# Helix-face mutations in a minibinder against a Pseudomonas ArsR family regulator

The starting design is a 91-residue minibinder that lays its second and third helices against an ArsR family transcriptional regulator from Pseudomonas.

Target sequence: MKRNNLLAKEILEMVSTEDNSGGGLYRSEIFGIFTERYAHQGAGLEPAVSYHLHLLETAGFVKVTRTDHDEDNFEMTWAGHDFIEAN

Starting design: NKKKEEEARAEKIRKELLAAFNKLIAAVKALIDNVSEEDLNYLIDLFKMLMFRAGMLPSPYASTLRPKMFQTSALLEEMVRKHKAAEAANQ

Predicted structure:
């Protein structure tokens, strides 16, 4: 799957704006947000979103907390904020 | 007027999801010390579905459900740990 910088930035912006309490967003929660926002595109975005969440983790832009029940939690990092502000 | 209808639907869904989270929390608490693998997987799948539906709500409504999300996640982590420990002790 190919990296899409616009999608990566949109995921970061969504994590920043939707995490009002600072406790992070869960993976299924993120899928719900994207499904509601982009249902009109007619394609399932979950594989692409998951791939970019992985890329954002490896780049240090999100912190991932894995759970024993497979519902990972994603938090913005300082570097992730820097990336949004620069781009 | 269309905006008021959208807000009423979001509030109705929020209330339904809040009730569903409360029922899930009660079920996890009731089974936490002695859950089958089948029931554990069902409760985890139900949690994922509720999280997905909460994400579909507009931000102000979704935010009100986050305390239940955190509580359920912590309880499910404890349930999984106890289940794994019970399996290990089954020798």
């Amino acid at each position: 799957m190919k990296r899409n910088n616009l999608l990566a930035k949109e995921i970061l912006e969504m994590v920043s704006t939707e995490d009002n309490s600072g406790g992070g967003l869960y993976r299924s929660e993120i899928f719900g947000i994207f499904t509601e926002r982009y249902a009109h595109q007619g394609a399932g975005l979950e594989p692409a979103v998951s791939y970019h969440l992985h890329l954002l983790e490896t780049a240090g832009f999100v912190k991932v907390t894995r759970t024993d029940h497979d519902e990972d939690n994603f938090e913005m990092t300082w570097a992730g904020h820097d990336f949004i502000e620069a781009n | 007027n269309k905006k008021k209808e959208e807000e009423a639907r979001a509030e109705k869904i929020r209330k339904e999801l809040l009730a569903a989270f409360n029922k899930l929390i009660a079920a996890v608490k009731a089974l936490i010390d002695n859950v089958s693998e089948e029931d554990l997987n069902y409760l985890i799948d139900l949690f994922k579905m509720l999280m997905f539906r909460a994400g579909m709500l507009p931000s102000p409504y979704a935010s009100t459900l986050r305390p239940k999300m955190f509580q359920t996640s912590a309880l499910l982590e404890e349930m999984v740990r106890k289940h794994k420990a019970a399996e290990a002790a089954n020798q």

Binder helix 2 sets Met51, Phe52 and Met56 along the target helix containing Ser28 and Gly32. Binder helix 3 runs past the target loop carrying Tyr26, and both helices meet another target loop around His69.

Each trial is built on, and compared with, the working design, meaning the best one so far. However plausible they look, all structures and outcomes here are computed, not measured.

## Helix 3 at the target's Asn20 loop

Trial 1 carries p.Ser59Asn and is predicted to match the starting design in binding. Ser59 hydrogen-bonds to target Asn20, while Asn59 bonds to target Glu18. Trading one polar contact for another seems to be a wash, and Ser59 stays.

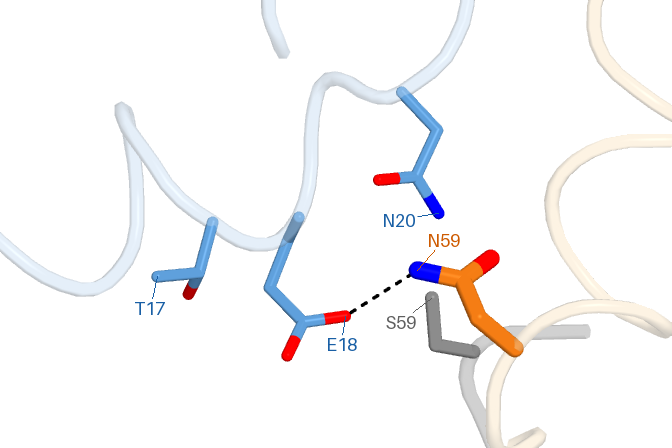
p.Ser59Asn, with the old side chain in gray, the new one in orange, and target Thr17, Glu18 and Asn20 in blue. Only one of the repeated predictions is pictured each time, with dashes for its possible hydrogen bonds; the text goes by what most predictions agree on, which may be fewer bonds.

Per the model, trial 2's p.Arg66Lys probably leaves recognition intact. Lysine keeps the salt bridge to target Glu29 and the hydrogen bond to the target's Gly24 backbone. It loses the bridge to target Asp19 and rests against target Ser21 without hydrogen-bonding to it. That suggests arginine's extra interactions are dispensable, but the working design is unchanged.

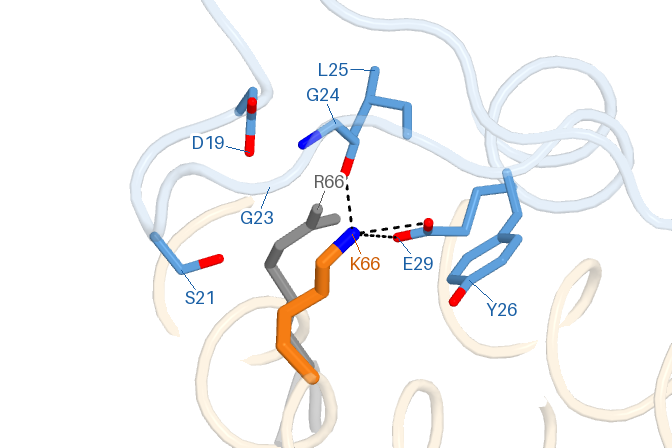
p.Arg66Lys among target Asp19, Ser21, Gly24 and Glu29.

## Helix 3 at the target's His69 loop

From what the model says, p.Glu77Arg in trial 3 likely diminishes binding a great deal. Glu77 touches target Thr67 and His69 and sits near the negative charge of target Asp68, so a positive residue sounds attractive. The variant cannot be placed reliably, though, leaving no new contacts to inspect. Arginine may simply be too long here.

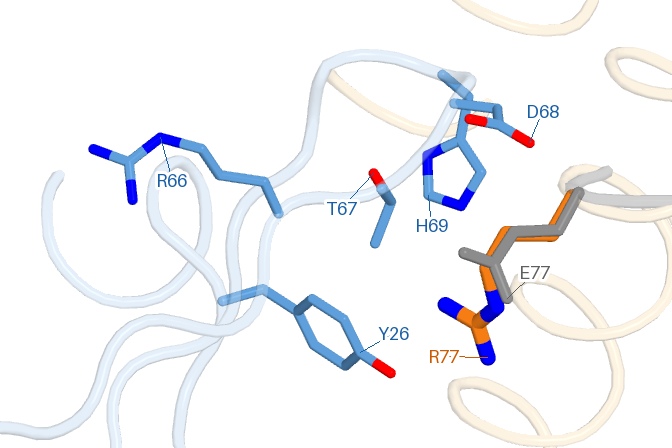
p.Glu77Arg, laid onto the earlier design's pose, beside target Thr67, Asp68 and His69.

In trial 4, predicted binding after p.Ser73Tyr is reduced. Ser73 lies against target Tyr26 and hydrogen-bonds to target His69 through both side chain and backbone. Tyrosine touches those residues and target Thr67, but makes neither bond. The ring probably crowds a small polar site, and a new salt bridge from binder Lys84 to target Asp68 does not make up the loss.

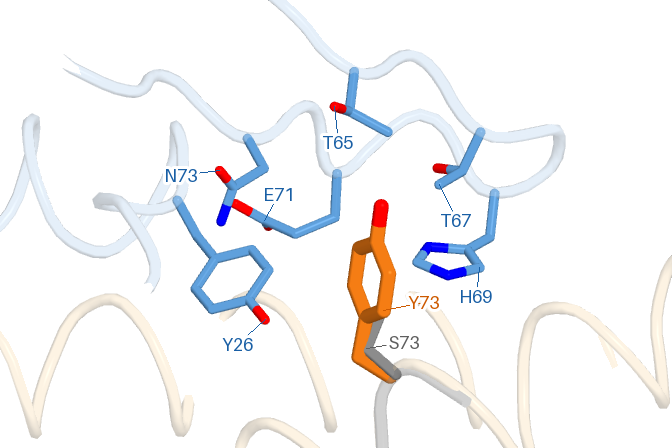
p.Ser73Tyr with target Tyr26, Thr67 and His69.

With p.Glu77Asp in place, trial 5 is predicted to bind more strongly than the working design. Aspartate still sits near the like charge of target Asp68, but now hydrogen-bonds to that residue's backbone and to target His69. Binder Lys48 also gains a bond to the target's Asp70 backbone. Since the charge is the same, the shorter reach is the likely benefit. Asp77 is carried forward.

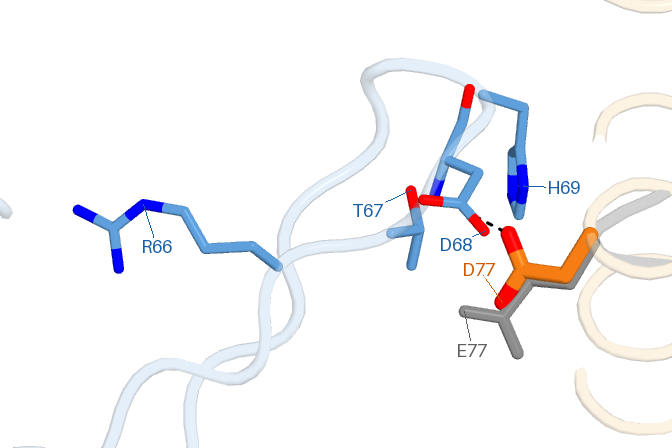
p.Glu77Asp next to target Thr67, Asp68 and His69.

## Helix 2 against the target helix

What p.Phe52Lys does in trial 6, basically, is leave predicted binding as it was. Phe52 covers target Phe31, Gly32 and Thr35, whereas lysine lies along target Ser28 and Phe31 and forms a salt bridge with target Glu46. The charge pair plausibly offsets the lost ring packing. Phe52 stays.

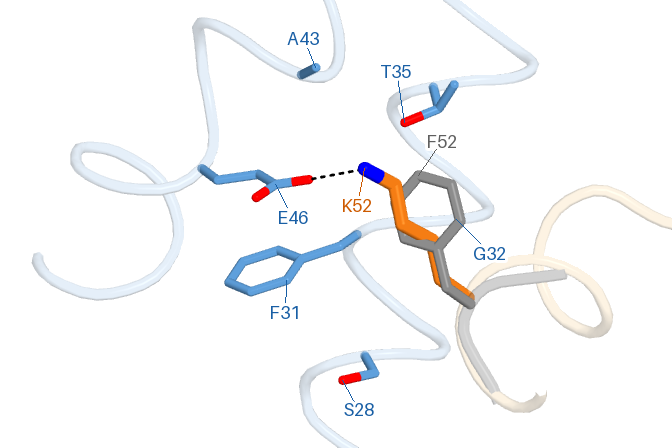
p.Phe52Lys with target Ser28, Phe31, Gly32, Thr35 and Glu46.

Trial 7 carries p.Met51Arg/p.Phe52Asn and is predicted to underperform the working design by a wide margin. The pair replaces Met51, which rests on target Tyr26 and Ser28, along with the neighboring aromatic ring. No trustworthy bound arrangement emerges. Losing adjacent hydrophobic side chains is a reasonable explanation, but neither mutation can be blamed alone.

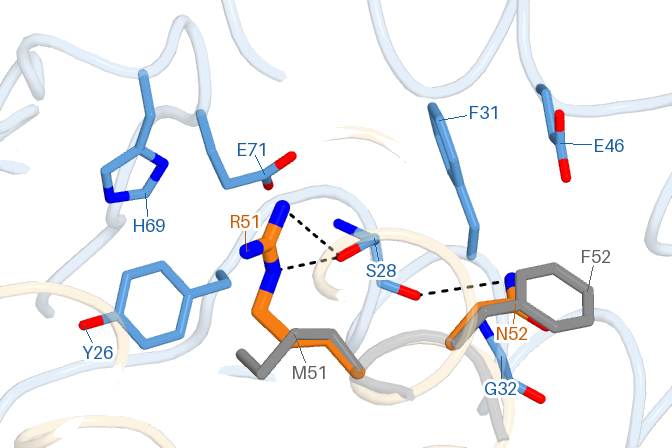
p.Met51Arg/p.Phe52Asn near target Tyr26, Ser28, Phe31 and Gly32.

## Around target Tyr26 and the adjoining helix

Per the model, p.Arg66Lys/p.Ser73Asp in trial 8 probably enhances recognition. Lys66 makes the contacts it made in trial 2. Asp73 keeps serine's hydrogen bond to target His69 and adds one to target Tyr26, a natural job for a carboxylate. Elsewhere, binder Lys84 pairs with target Asp68, while binder Asp77 loses its hydrogen bonds.

Since p.Arg66Lys was neutral alone, Asp73 is the likelier contributor, though that earlier test used a different background. Both mutations enter the working design.

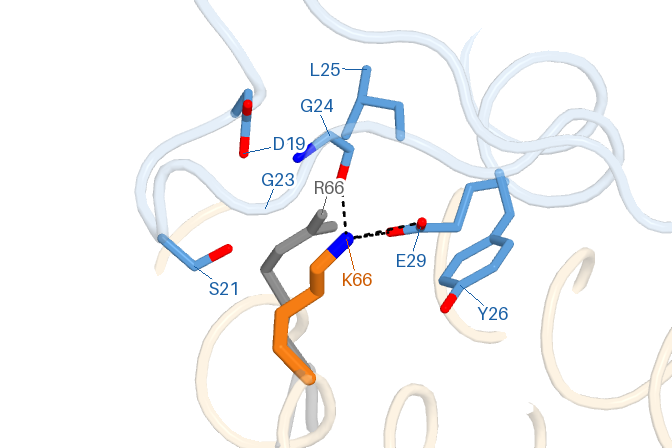
p.Arg66Lys from trial 8, with target Asp19, Ser21, Gly24 and Glu29.

Going by the model, trial 9's p.Phe70Thr likely diminishes binding sharply. Phe70 lies over target Gly23 and Tyr26, while threonine only grazes the tyrosine. Glycine leaves backbone exposed for a broad ring to cover, and a short branched side chain presumably cannot reach it.

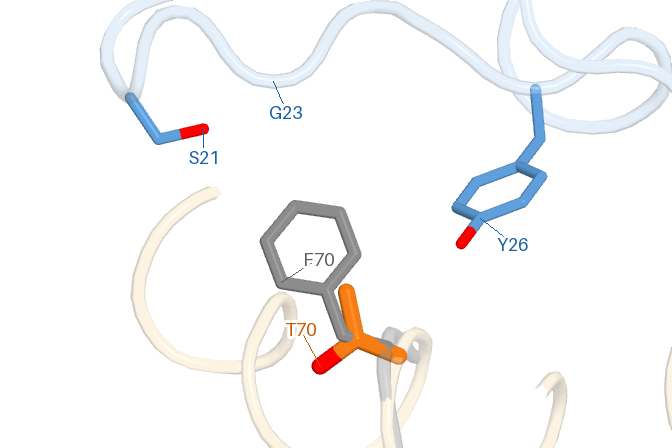
p.Phe70Thr opposite target Ser21, Gly23 and Tyr26.

In trial 10, computed binding after p.Phe52Tyr/p.Asp73Gln is greatly reduced. Tyr52 retains the ring's contacts and adds a hydrogen bond to target Thr35. Gln73 touches target Tyr26 and Thr67 but lacks aspartate's bonds to target Tyr26 and His69. The contacts point toward binder position 73, although the pair does not isolate it.

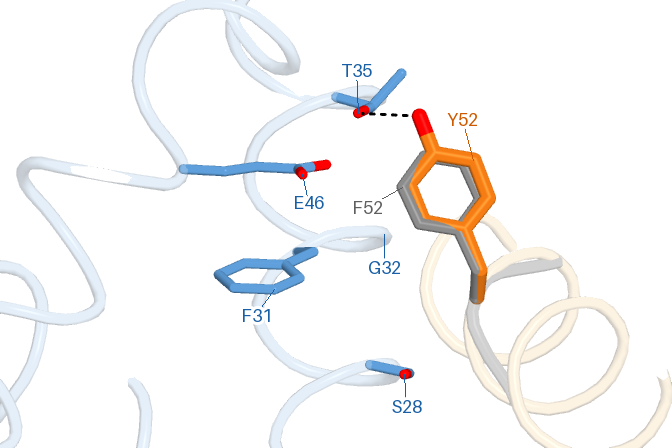
p.Phe52Tyr against target Phe31, Gly32 and Thr35.

## The end of helix 3 beside target Asp68

With p.Asp77Asn in place, trial 11 is expected to bind about as well as the working design. The amide removes the like-charge pairing with target Asp68, hydrogen-bonds to its backbone and touches target His69. Meanwhile, binder Lys84 loses its salt bridge. These changes may cancel, and negative charge appears optional at position 77. Asp77 stays.

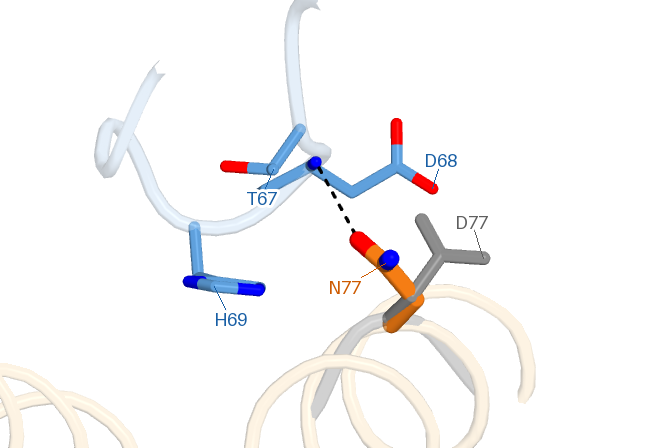
p.Asp77Asn beside target Thr67, Asp68 and His69.

What p.Val80Ala does in trial 12 is reduce predicted binding. Val80 leans on target Asp68, alanine makes no lasting contact, and the bridge from binder Lys84 to that aspartate disappears too. Valine's bulk may help seat this end of the helix, even against a charged residue.

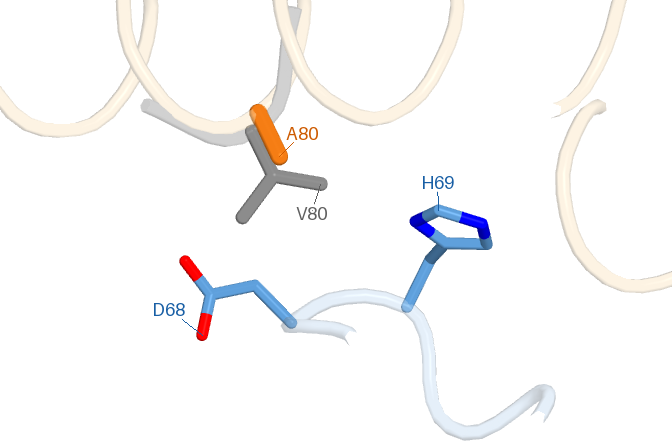
p.Val80Ala with target Asp68 and His69.

## Across the interface, from target Ser28 to His69

Trial 13 carries p.Ile44Glu/p.Phe52Ser and is predicted to fall far short of the working design. Glu44 touches target His69 as isoleucine did, but Ser52 only brushes target Ser28 and Gly32. The cost could come from uncovering the target helix, from bringing another acid toward an acidic loop, or from both.

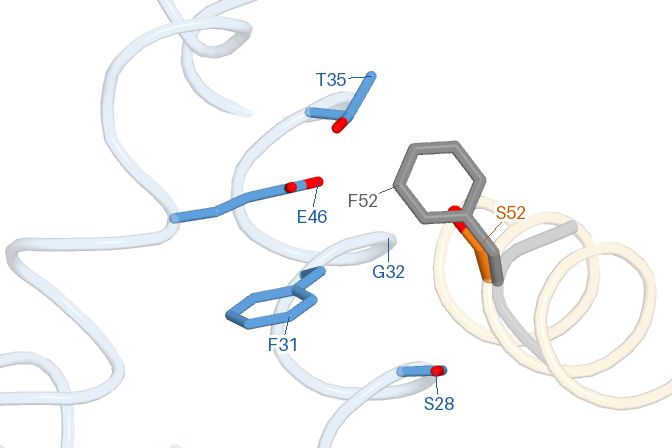
p.Phe52Ser facing target Ser28, Phe31, Gly32 and Thr35.

Per the model, p.Met51Val in trial 14 probably enhances recognition. Valine keeps methionine's contacts with target Tyr26 and Ser28 and adds target Glu29, while binder Phe52 now reaches target Ser28 too. A compact, less flexible hydrophobic side chain may let the surfaces settle together more closely. Val51 joins the working design.

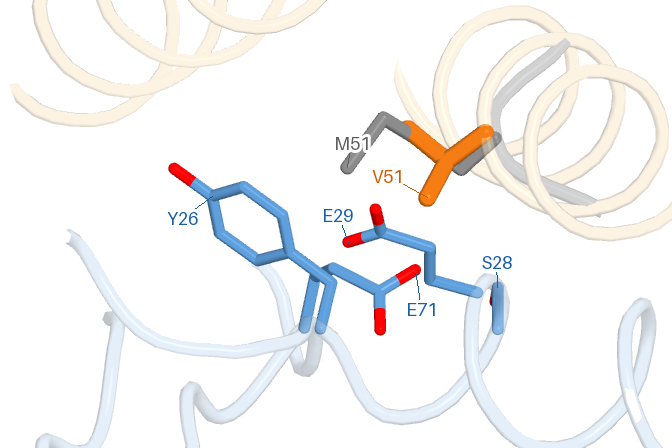
p.Met51Val among target Tyr26, Ser28, Glu29 and Glu71.

From what the model says, trial 15's p.Asp73His likely diminishes binding severely. Histidine contacts target Tyr26, Thr67 and His69 but makes neither of aspartate's hydrogen bonds. As with tyrosine and glutamine, a larger side chain seems to trade well-placed polar bonds for less useful packing.

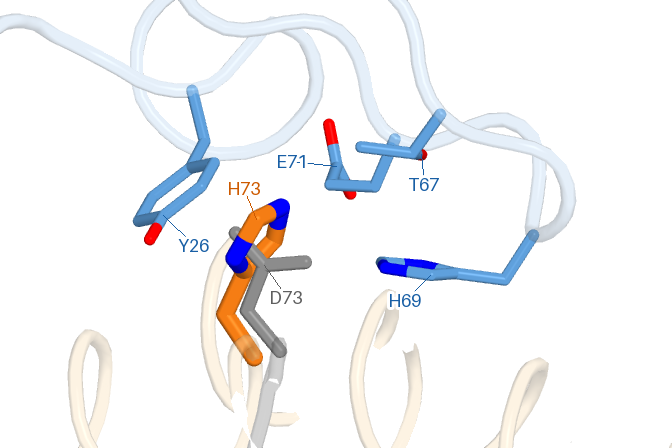
p.Asp73His with target Tyr26, Thr67, His69 and Glu71.

In trial 16, modelled binding after p.Val51Ser is reduced. Serine loses valine's contact with target Tyr26 and scarcely reaches target Ser28 and Glu29. Being smaller than methionine is apparently not enough, as the site also seems to need nonpolar bulk. Val51 stays.

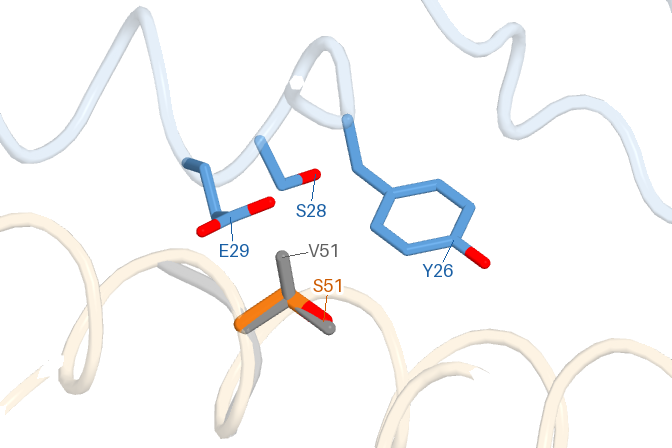
p.Val51Ser near target Tyr26, Ser28 and Glu29.

## The whole interface

The best design of the series comes from trial 14 and carries p.Met51Val/p.Arg66Lys/p.Ser73Asp/p.Glu77Asp. It is predicted to bind far better than the start, with a confidently modelled interface.

Final design: NKKKEEEARAEKIRKELLAAFNKLIAAVKALIDNVSEEDLNYLIDLFKMLVFRAGMLPSPYASTLKPKMFQTDALLDEMVRKHKAAEAANQ

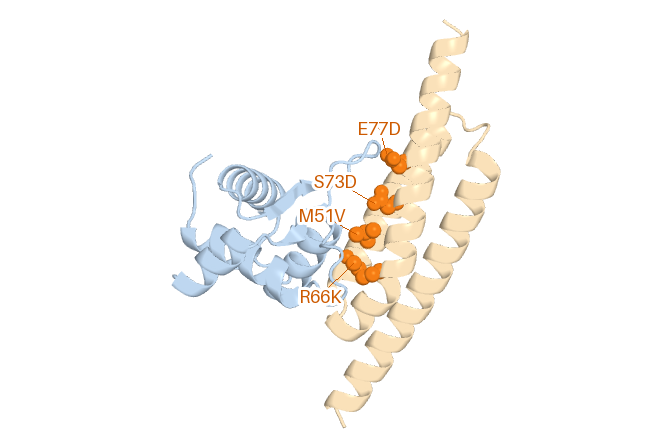
The final complex, with the target in pale blue, the binder in pale orange and the side chains that differ from the start as orange spheres.

The predictions favor a binder that surrounds target Tyr26 with hydrophobic side chains: compact Val51, aromatic Phe70 and the unvaried Met69. Alongside them, they favor a short hydrogen-bonding residue at 73, with aspartate linking target Tyr26 and His69. Binder position 77 suits a short polar residue, Asp or Asn, and position 80 benefits from valine's reach toward target Asp68. Binder Ile44, Phe47, Lys48 and Leu76 also line that target loop, though none is tested alone.

There is more freedom at binder position 66, where Lys or Arg pairs with target Glu29, and at 52, where Phe or Lys lies on the target helix. The predictions argue against large residues at 73, arginine at 77, and trimming to threonine at 70, serine at 51 or alanine at 80. Small polar residues at 52, arginine at 51 and glutamate at 44 also look risky, but that evidence comes only from paired mutations.